Engineer: The target is a bacterial MIP18 family-like domain-containing protein.

Target sequence: MLDERTIERVKREIYDALRSVDDPELGVNLVDLGLIYGIQLTPDGFVTIRMTLTTPGCPMHESLADGVGAALAHIPELMGGEIELVWEPRWTPERLTPEGRRLLGLA

Starting nanobody, numbered sequentially along its chain: QVQLQESGGGLVQPGGSLRLSCAASGFTLRGHLMSWVRQAPGEGREWVSSIEANTGETYYADSVKGRFTIARDNVKNTLYLLMDSLKSDDTAVYYCARLAMSGLRFRLSWGQGTQVTVSS

Backbone model:
Amino acid sequence: MLDERTIERVKREIYDALRSVDDPELGVNLVDLGLIYGIQLTPDGFVTIRMTLTTPGCPMHESLADGVGAALAHIPELMGGEIELVWEPRWTPERLTPEGRRLLGLA
Amino acid sequence: QVQLQESGGGLVQPGGSLRLSCAASGFTLRGHLMSWVRQAPGEGREWVSSIEANTGETYYADSVKGRFTIARDNVKNTLYLLMDSLKSDDTAVYYCARLAMSGLRFRLSWGQGTQVTVSS
């Protein structure tokens, strides 16, 4: 069972690992696009990643899930997890990080 | 019924070589991302290497790049870690792991580990 200090460290590592996963249409990582709405990690090592997509009907969400799983497979405290796709609040460009805006040429 | 059993660990001198094996049962190695992870005494687990299911592309931690090679034998359903130029820093219990994807969910399965000790 993970203690609270380890849970907070591992949640930060998960967030950082998601920077290696790009949205295939925009070529910018999920974190800098502002697609990650929340991360929950249980003491028994199960993560839930609440996230959205810029296009709700995008057929690439299965490919994104594979990429997320692979990125998180490098975090040995994890036993598994899931992606929870959410549509509220809707994604808007205001969710882009400053780096996301720069990478898209909007800064 | 998914099982991973590591073997091939032991005591070796610095500069030596070992081959670790991970025998898999209850699933076919082909079709899964497989990894090696190690844990030194008193430390957290450290990712070592992975092999991608579909492409067979390999990935290595910087600490082992150029010295370790991950490989799989689909006939024997066995994952390998070929370790060369071993250093005392490589002393650890080595685990193999399987990533399984199902839609938006994933699971990691871990073996029991095999001890590698690099000692002069």
């Amino acid at each position: 069972m993970l203690d609270e200090r380890t849970i907070e460290r591992v949640k930060r590592e998960i967030y950082d690992a998601l920077r290696s996963v790009d949205d295939p249409e925009l070529g910018v990582n999920l974190v800098d696009l502002g697609l990650i709405y929340g991360i929950q990690l249980t003491p028994d090592g199960f993560v839930t990643i609440r996230m959205t997509l810029t296009t709700p009907g995008c057929p690439m969400h299965e490919s994104l899930a594979d990429g997320v799983g692979a990125a998180l497979a490098h975090i040995p405290e994890l036993m598994g997890g899931e992606i929870e796709l959410v549509w509220e609040p809707r994604w808007t460009p205001e969710r882009l990080t400053p780096e996301g805006r720069r990478l898209l040429g909007l800064a | 019924q998914v099982q991973l059993q590591e073997s091939g660990g032991g005591l070796v001198q610095p500069g030596g070589s070992l081959r670790l094996s991970c025998a898999a049962s209850g699933f076919t190695l082909r079709g899964h991302l497989m990894s090696w992870v190690r844990q030194a005494p008193g430390e957290g687990r450290e990712w070592v290497s992975s092999i991608e299911a579909n492409t067979g592309e390999t990935y290595y931690a910087d600490s082992v790049k150029g010295r370790f090679t991950i490989a799989r034998d689909n006939v024997k359903n066995t994952l390998y870690l070929l370790m060369d130029s071993l250093k005392s820093d490589d002393t650890a219990v080595y685990y193999c792991a399987r990533l399984a994807m199902s839609g938006l969910r994933f699971r990691l399965s871990w073996g029991q580990g095999t001890q590698v000790t690099v000692s002069s």

Analyst: All structures and effects on binding here are computed rather than measured.

Engineer: Does E to R at position 52, in the binder's CDR2, improve or worsen binding?

Analyst: It improves predicted binding. E52 has no stable partner, whereas R52 forms a salt bridge with target D66. Replacing a negative charge with a positive one near that acid probably explains the gain. This candidate becomes the working design.

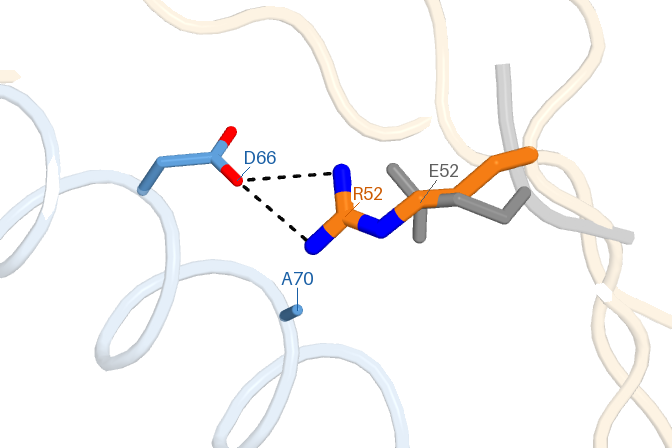
E to R at position 52 beside target D66 and A70, with the old side chain gray, the new one orange and target residues blue. Only one of the repeated predictions is pictured each time, with dashes for its possible hydrogen bonds; the text goes by what most predictions agree on, which may be fewer bonds.

Engineer: Do R to H at position 105 and F to P at position 106, both in CDR3, make the binder stick better?

Analyst: No, modelled binding is far worse. R105 rests against target E82, while F106 contacts target G69, L72, G80 and G81 and shares a backbone hydrogen bond with G81. The candidate cannot be placed reliably. Proline lacks both an aromatic ring and a backbone NH, which makes it a suspect, but either swap could contribute.

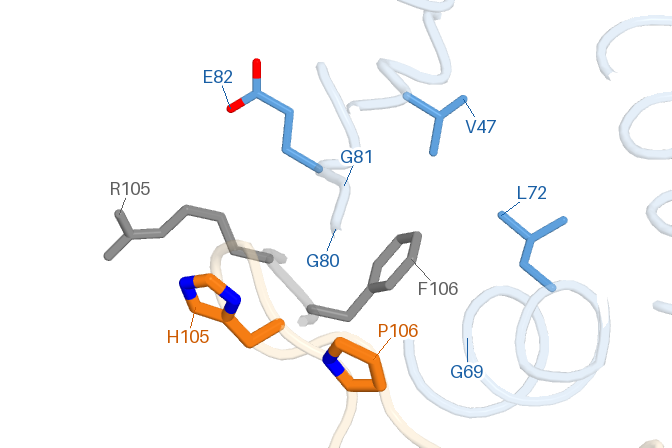
R to H at position 105 and F to P at position 106, near target G69, L72, G81 and E82.

Engineer: Should I expect T to S at position 55, in CDR2, to leave binding intact or change it?

Analyst: Expect a change for the worse. Serine lacks threonine's methyl group, but neither residue keeps hold of the target, so contacts don't explain the loss.

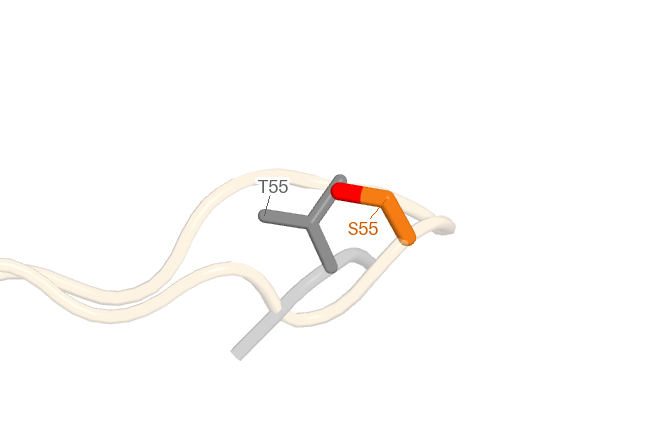
T to S at position 55, with no target residue close enough to draw.

Engineer: What verdict would you give F to Q at position 106?

Analyst: Very unfavourable; predicted binding drops sharply. The F106 ring lies against target glycines and L72, and with glutamine no dependable pose emerges. A flexible polar side chain likely covers that nonpolar patch poorly.

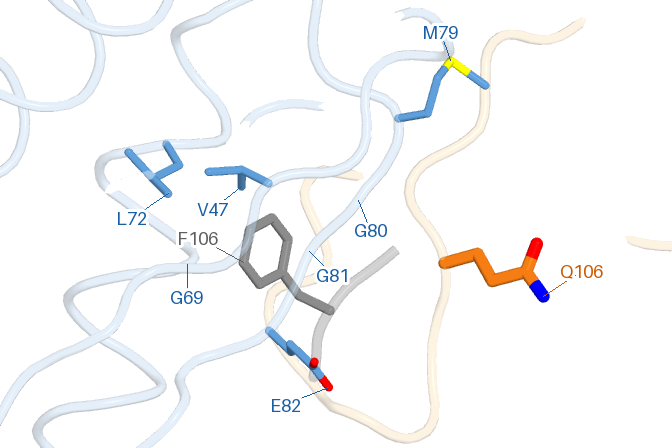
F to Q at position 106, laid onto the earlier design's pose, near target G69, L72, G80 and G81.

Engineer: Can you tell me whether S to I at position 50, in CDR2, helps or hurts?

Analyst: It hurts computed binding. S50 makes no lasting contact, and I50 only grazes target H74. The branched side chain may add bulk without useful packing.

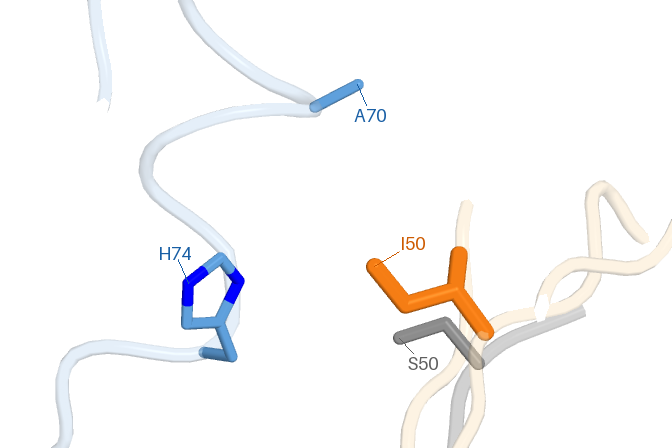
S to I at position 50, near target A70 and H74.

Engineer: Does the binder hold better with M to L at position 101 and F to T at position 106, both in CDR3?

Analyst: No, it is predicted to hold far worse. M101 lies against target A65 and D66, and F106 covers the glycine-rich patch, but the candidate has no trustworthy pose. Losing the ring is a plausible cause, though the leucine's effect isn't separated.

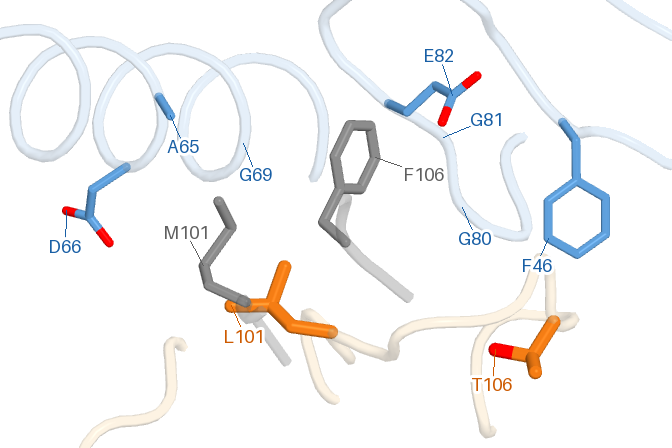
M to L at position 101 and F to T at position 106, laid onto the earlier design's pose, near target A65, D66, G69 and G81.

Engineer: Would R to H at position 52 leave binding intact?

Analyst: No, the prediction is much worse. The salt bridge to target D66 disappears, and H52 finds no steady partner. Histidine is shorter and mostly uncharged, so it probably cannot stand in for arginine.

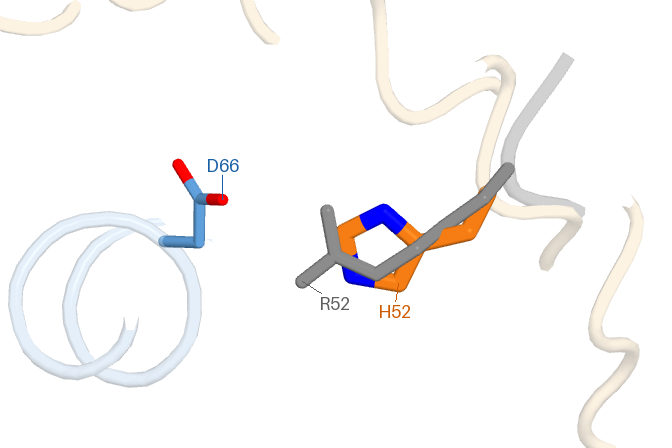
R to H at position 52 near target D66, with the old binder laid onto the new pose.

Engineer: And your verdict on R to N at position 52?

Analyst: Unfavourable; modelled binding goes down. Short, neutral asparagine also gives up the bridge to target D66 without replacing it. The contacts don't show why it costs less than histidine.

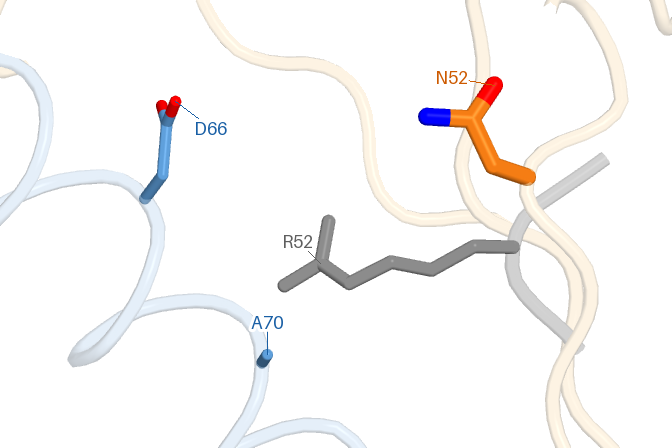
R to N at position 52, near target D66 and A70.

Engineer: Does L to F at position 33, in CDR1, together with R to I at position 52, improve or worsen binding?

Analyst: It greatly worsens predicted binding. F33 meets target A70 just as L33 does, while I52 has no stable contact. The lost salt bridge may be responsible, but the phenylalanine could contribute. The working design still carries only the R52 swap.

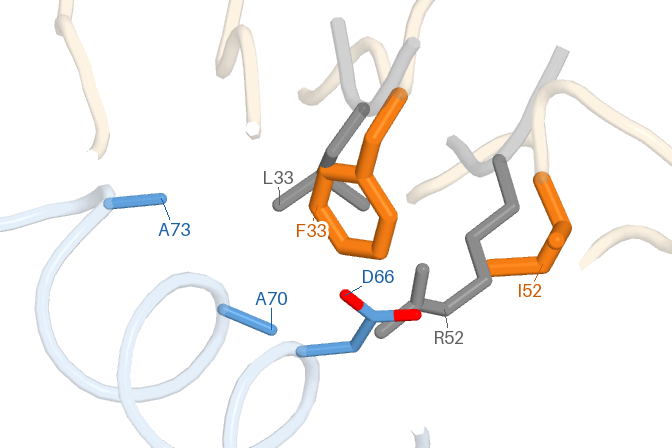
L to F at position 33 and R to I at position 52, near target D66, A70 and A73.

Engineer: Do L to Y at position 33 and F to Y at position 106 make the binder stick better?

Analyst: Yes, computed binding improves. Where L33 touches only target A70, Y33 also reaches A73 and H74, hydrogen bonding to the latter. Y106 keeps the backbone bond to target G81, adds a hydrogen bond to the backbone of A65, and trades contact with G80 for V68, E82 and I83. Elsewhere, binder L104 gains target M60 and binder R105 leaves target E82.

Tyrosine seems to suit both sites by combining a ring with a hydroxyl, though neither swap can take sole credit. Both enter the working design.

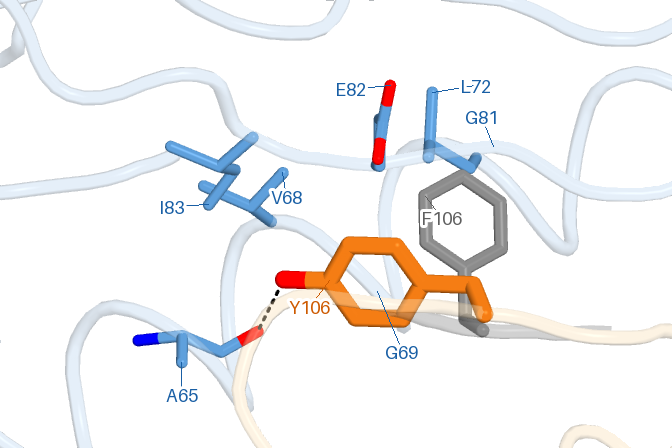
F to Y at position 106, near target A65, V68, G69, L72, G81, E82 and I83.

Engineer: Should I expect R to I at position 52 with M to Y at position 101 to change binding?

Analyst: Yes, expect it to become far worse. In the working design, R52 now only brushes target D66, G67 and A70, while M101 lies on target A65 and D66. The candidate has no reliable pose, so I can't distinguish the lost charge from the added bulk as the cause.

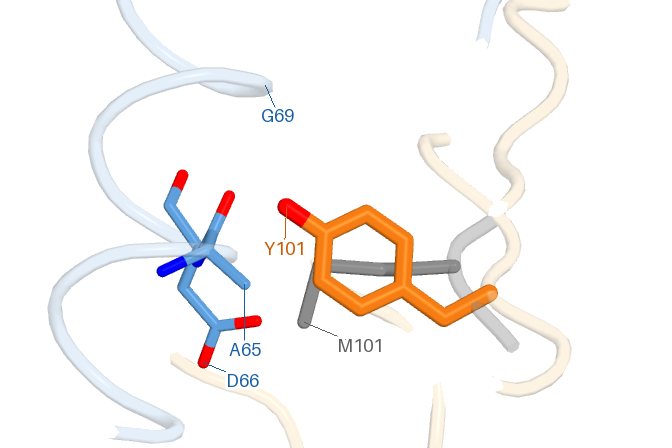
M to Y at position 101, near target A65, D66 and G69.

Engineer: How would you judge T to S at position 55 on this working design?

Analyst: Unfavourable again; predicted binding falls. Neither residue engages the target. Binder L99 loses its contact with target A73, which suggests an indirect effect without establishing one.

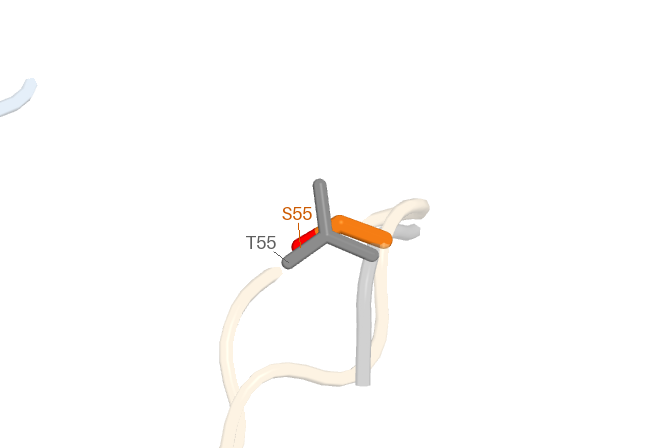
T to S at position 55, with no target residue near enough to show.

Engineer: Do Y to F at position 106 and L to F at position 108, also in CDR3, improve or worsen binding?

Analyst: Neither; the prediction looks neutral. F106 gives up the hydrogen bond to target A65 and contact with I83, but picks up V47 and G80. F108 adds target L72 and G80 to leucine's contacts. Both retain their backbone-to-backbone bonds.

Nearby, binder Y33 loses packing against target H74, and binder L99, L104 and R105 shift their contacts. Gains and losses may cancel. The working design keeps Y106 and L108.

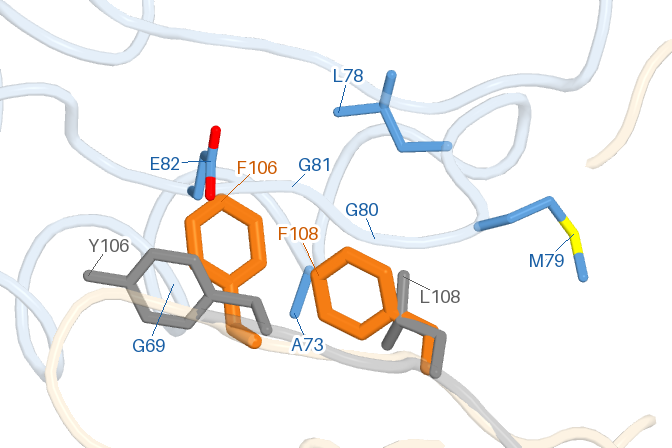
Y to F at position 106 and L to F at position 108, near target G69, A73, M79 and G81.

Engineer: Does Y to R at position 33 strengthen binding?

Analyst: No, modelled binding is much weaker. R33 keeps target A70 and forms a salt bridge with D66, but loses A73 and H74, including the hydrogen bond. Binder W110 gains a hydrogen bond to the backbone of target L78. Apparently these new bonds cannot replace tyrosine's fit against the helix.

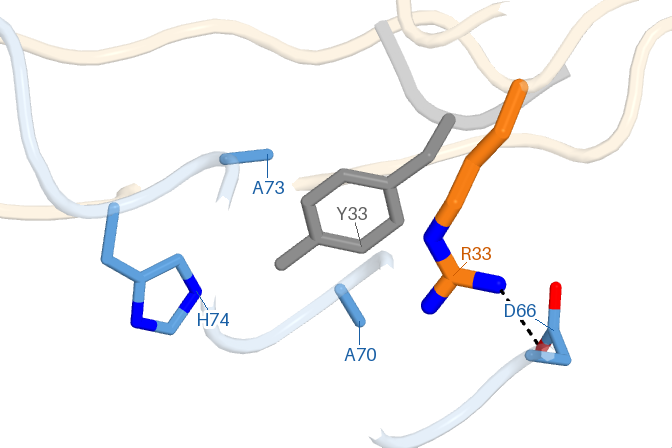
Y to R at position 33, near target D66, A70, A73 and H74.

Engineer: Will Y to H at position 106 leave binding intact or change it?

Analyst: It is predicted to change it greatly, for the worse. Y106 packs broadly and bonds to target A65 and G81, while the histidine candidate can't be placed with confidence. Its smaller, more polar ring probably fills the site poorly.

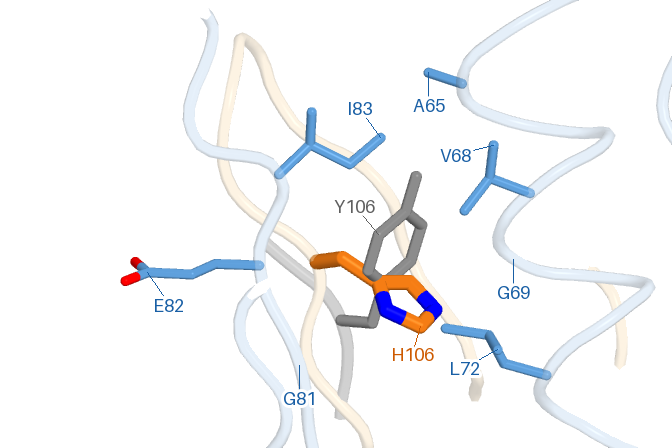
Y to H at position 106, near target A65, V68, G69, L72 and G81.

Engineer: What is your verdict on L to M at position 108?

Analyst: Favourable; predicted binding goes up. M108 keeps leucine's contacts with target A73 and M79 and the backbone bond to M79, but loses L78. Flexible methionine may settle more comfortably, though the contacts alone don't explain the gain. The swap joins the working design.

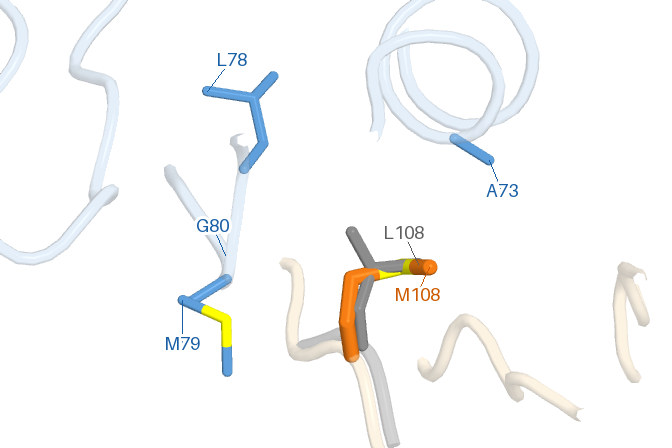
L to M at position 108, near target A73, L78, M79 and G80.

Engineer: Which design comes out best overall?

Analyst: The one carrying Y33, R52, Y106 and M108. It is predicted to bind far better than the start, with a confidently modelled interface.

Final sequence: QVQLQESGGGLVQPGGSLRLSCAASGFTLRGHYMSWVRQAPGEGREWVSSIRANTGETYYADSVKGRFTIARDNVKNTLYLLMDSLKSDDTAVYYCARLAMSGLRYRMSWGQGTQVTVSS

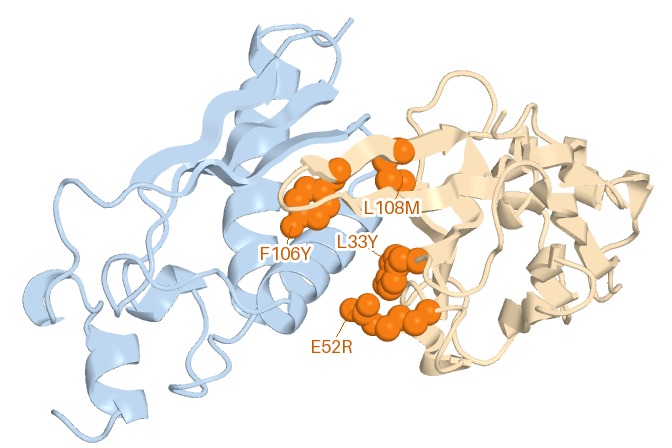
The whole final complex, with the target pale blue, the binder pale orange and side chains that differ from the start as orange spheres.

Engineer: What does this target want from a binder?

Analyst: The predictions favour a CDR3 that pairs with the target's backbone, with binder L104, Y106 and M108 bonding to target I83, G81 and M79 respectively. Position 106 wants a large, mostly nonpolar ring, tyrosine or phenylalanine. Position 108 suits a hydrophobic side chain, with methionine ahead of leucine.

Against the target's helix, they favour binder Y33 over target A70, A73 and H74, supported by binder W47, L99 and M101. Arginine is the best residue tried at binder position 52, although its salt bridge to target D66 does not persist in the final model.

They argue against glutamine or histidine at 106, arginine at 33, isoleucine at 50 and serine at 55. Proline and threonine at 106 also fare badly, as do replacements of M101 and R105, but those appear only in paired swaps.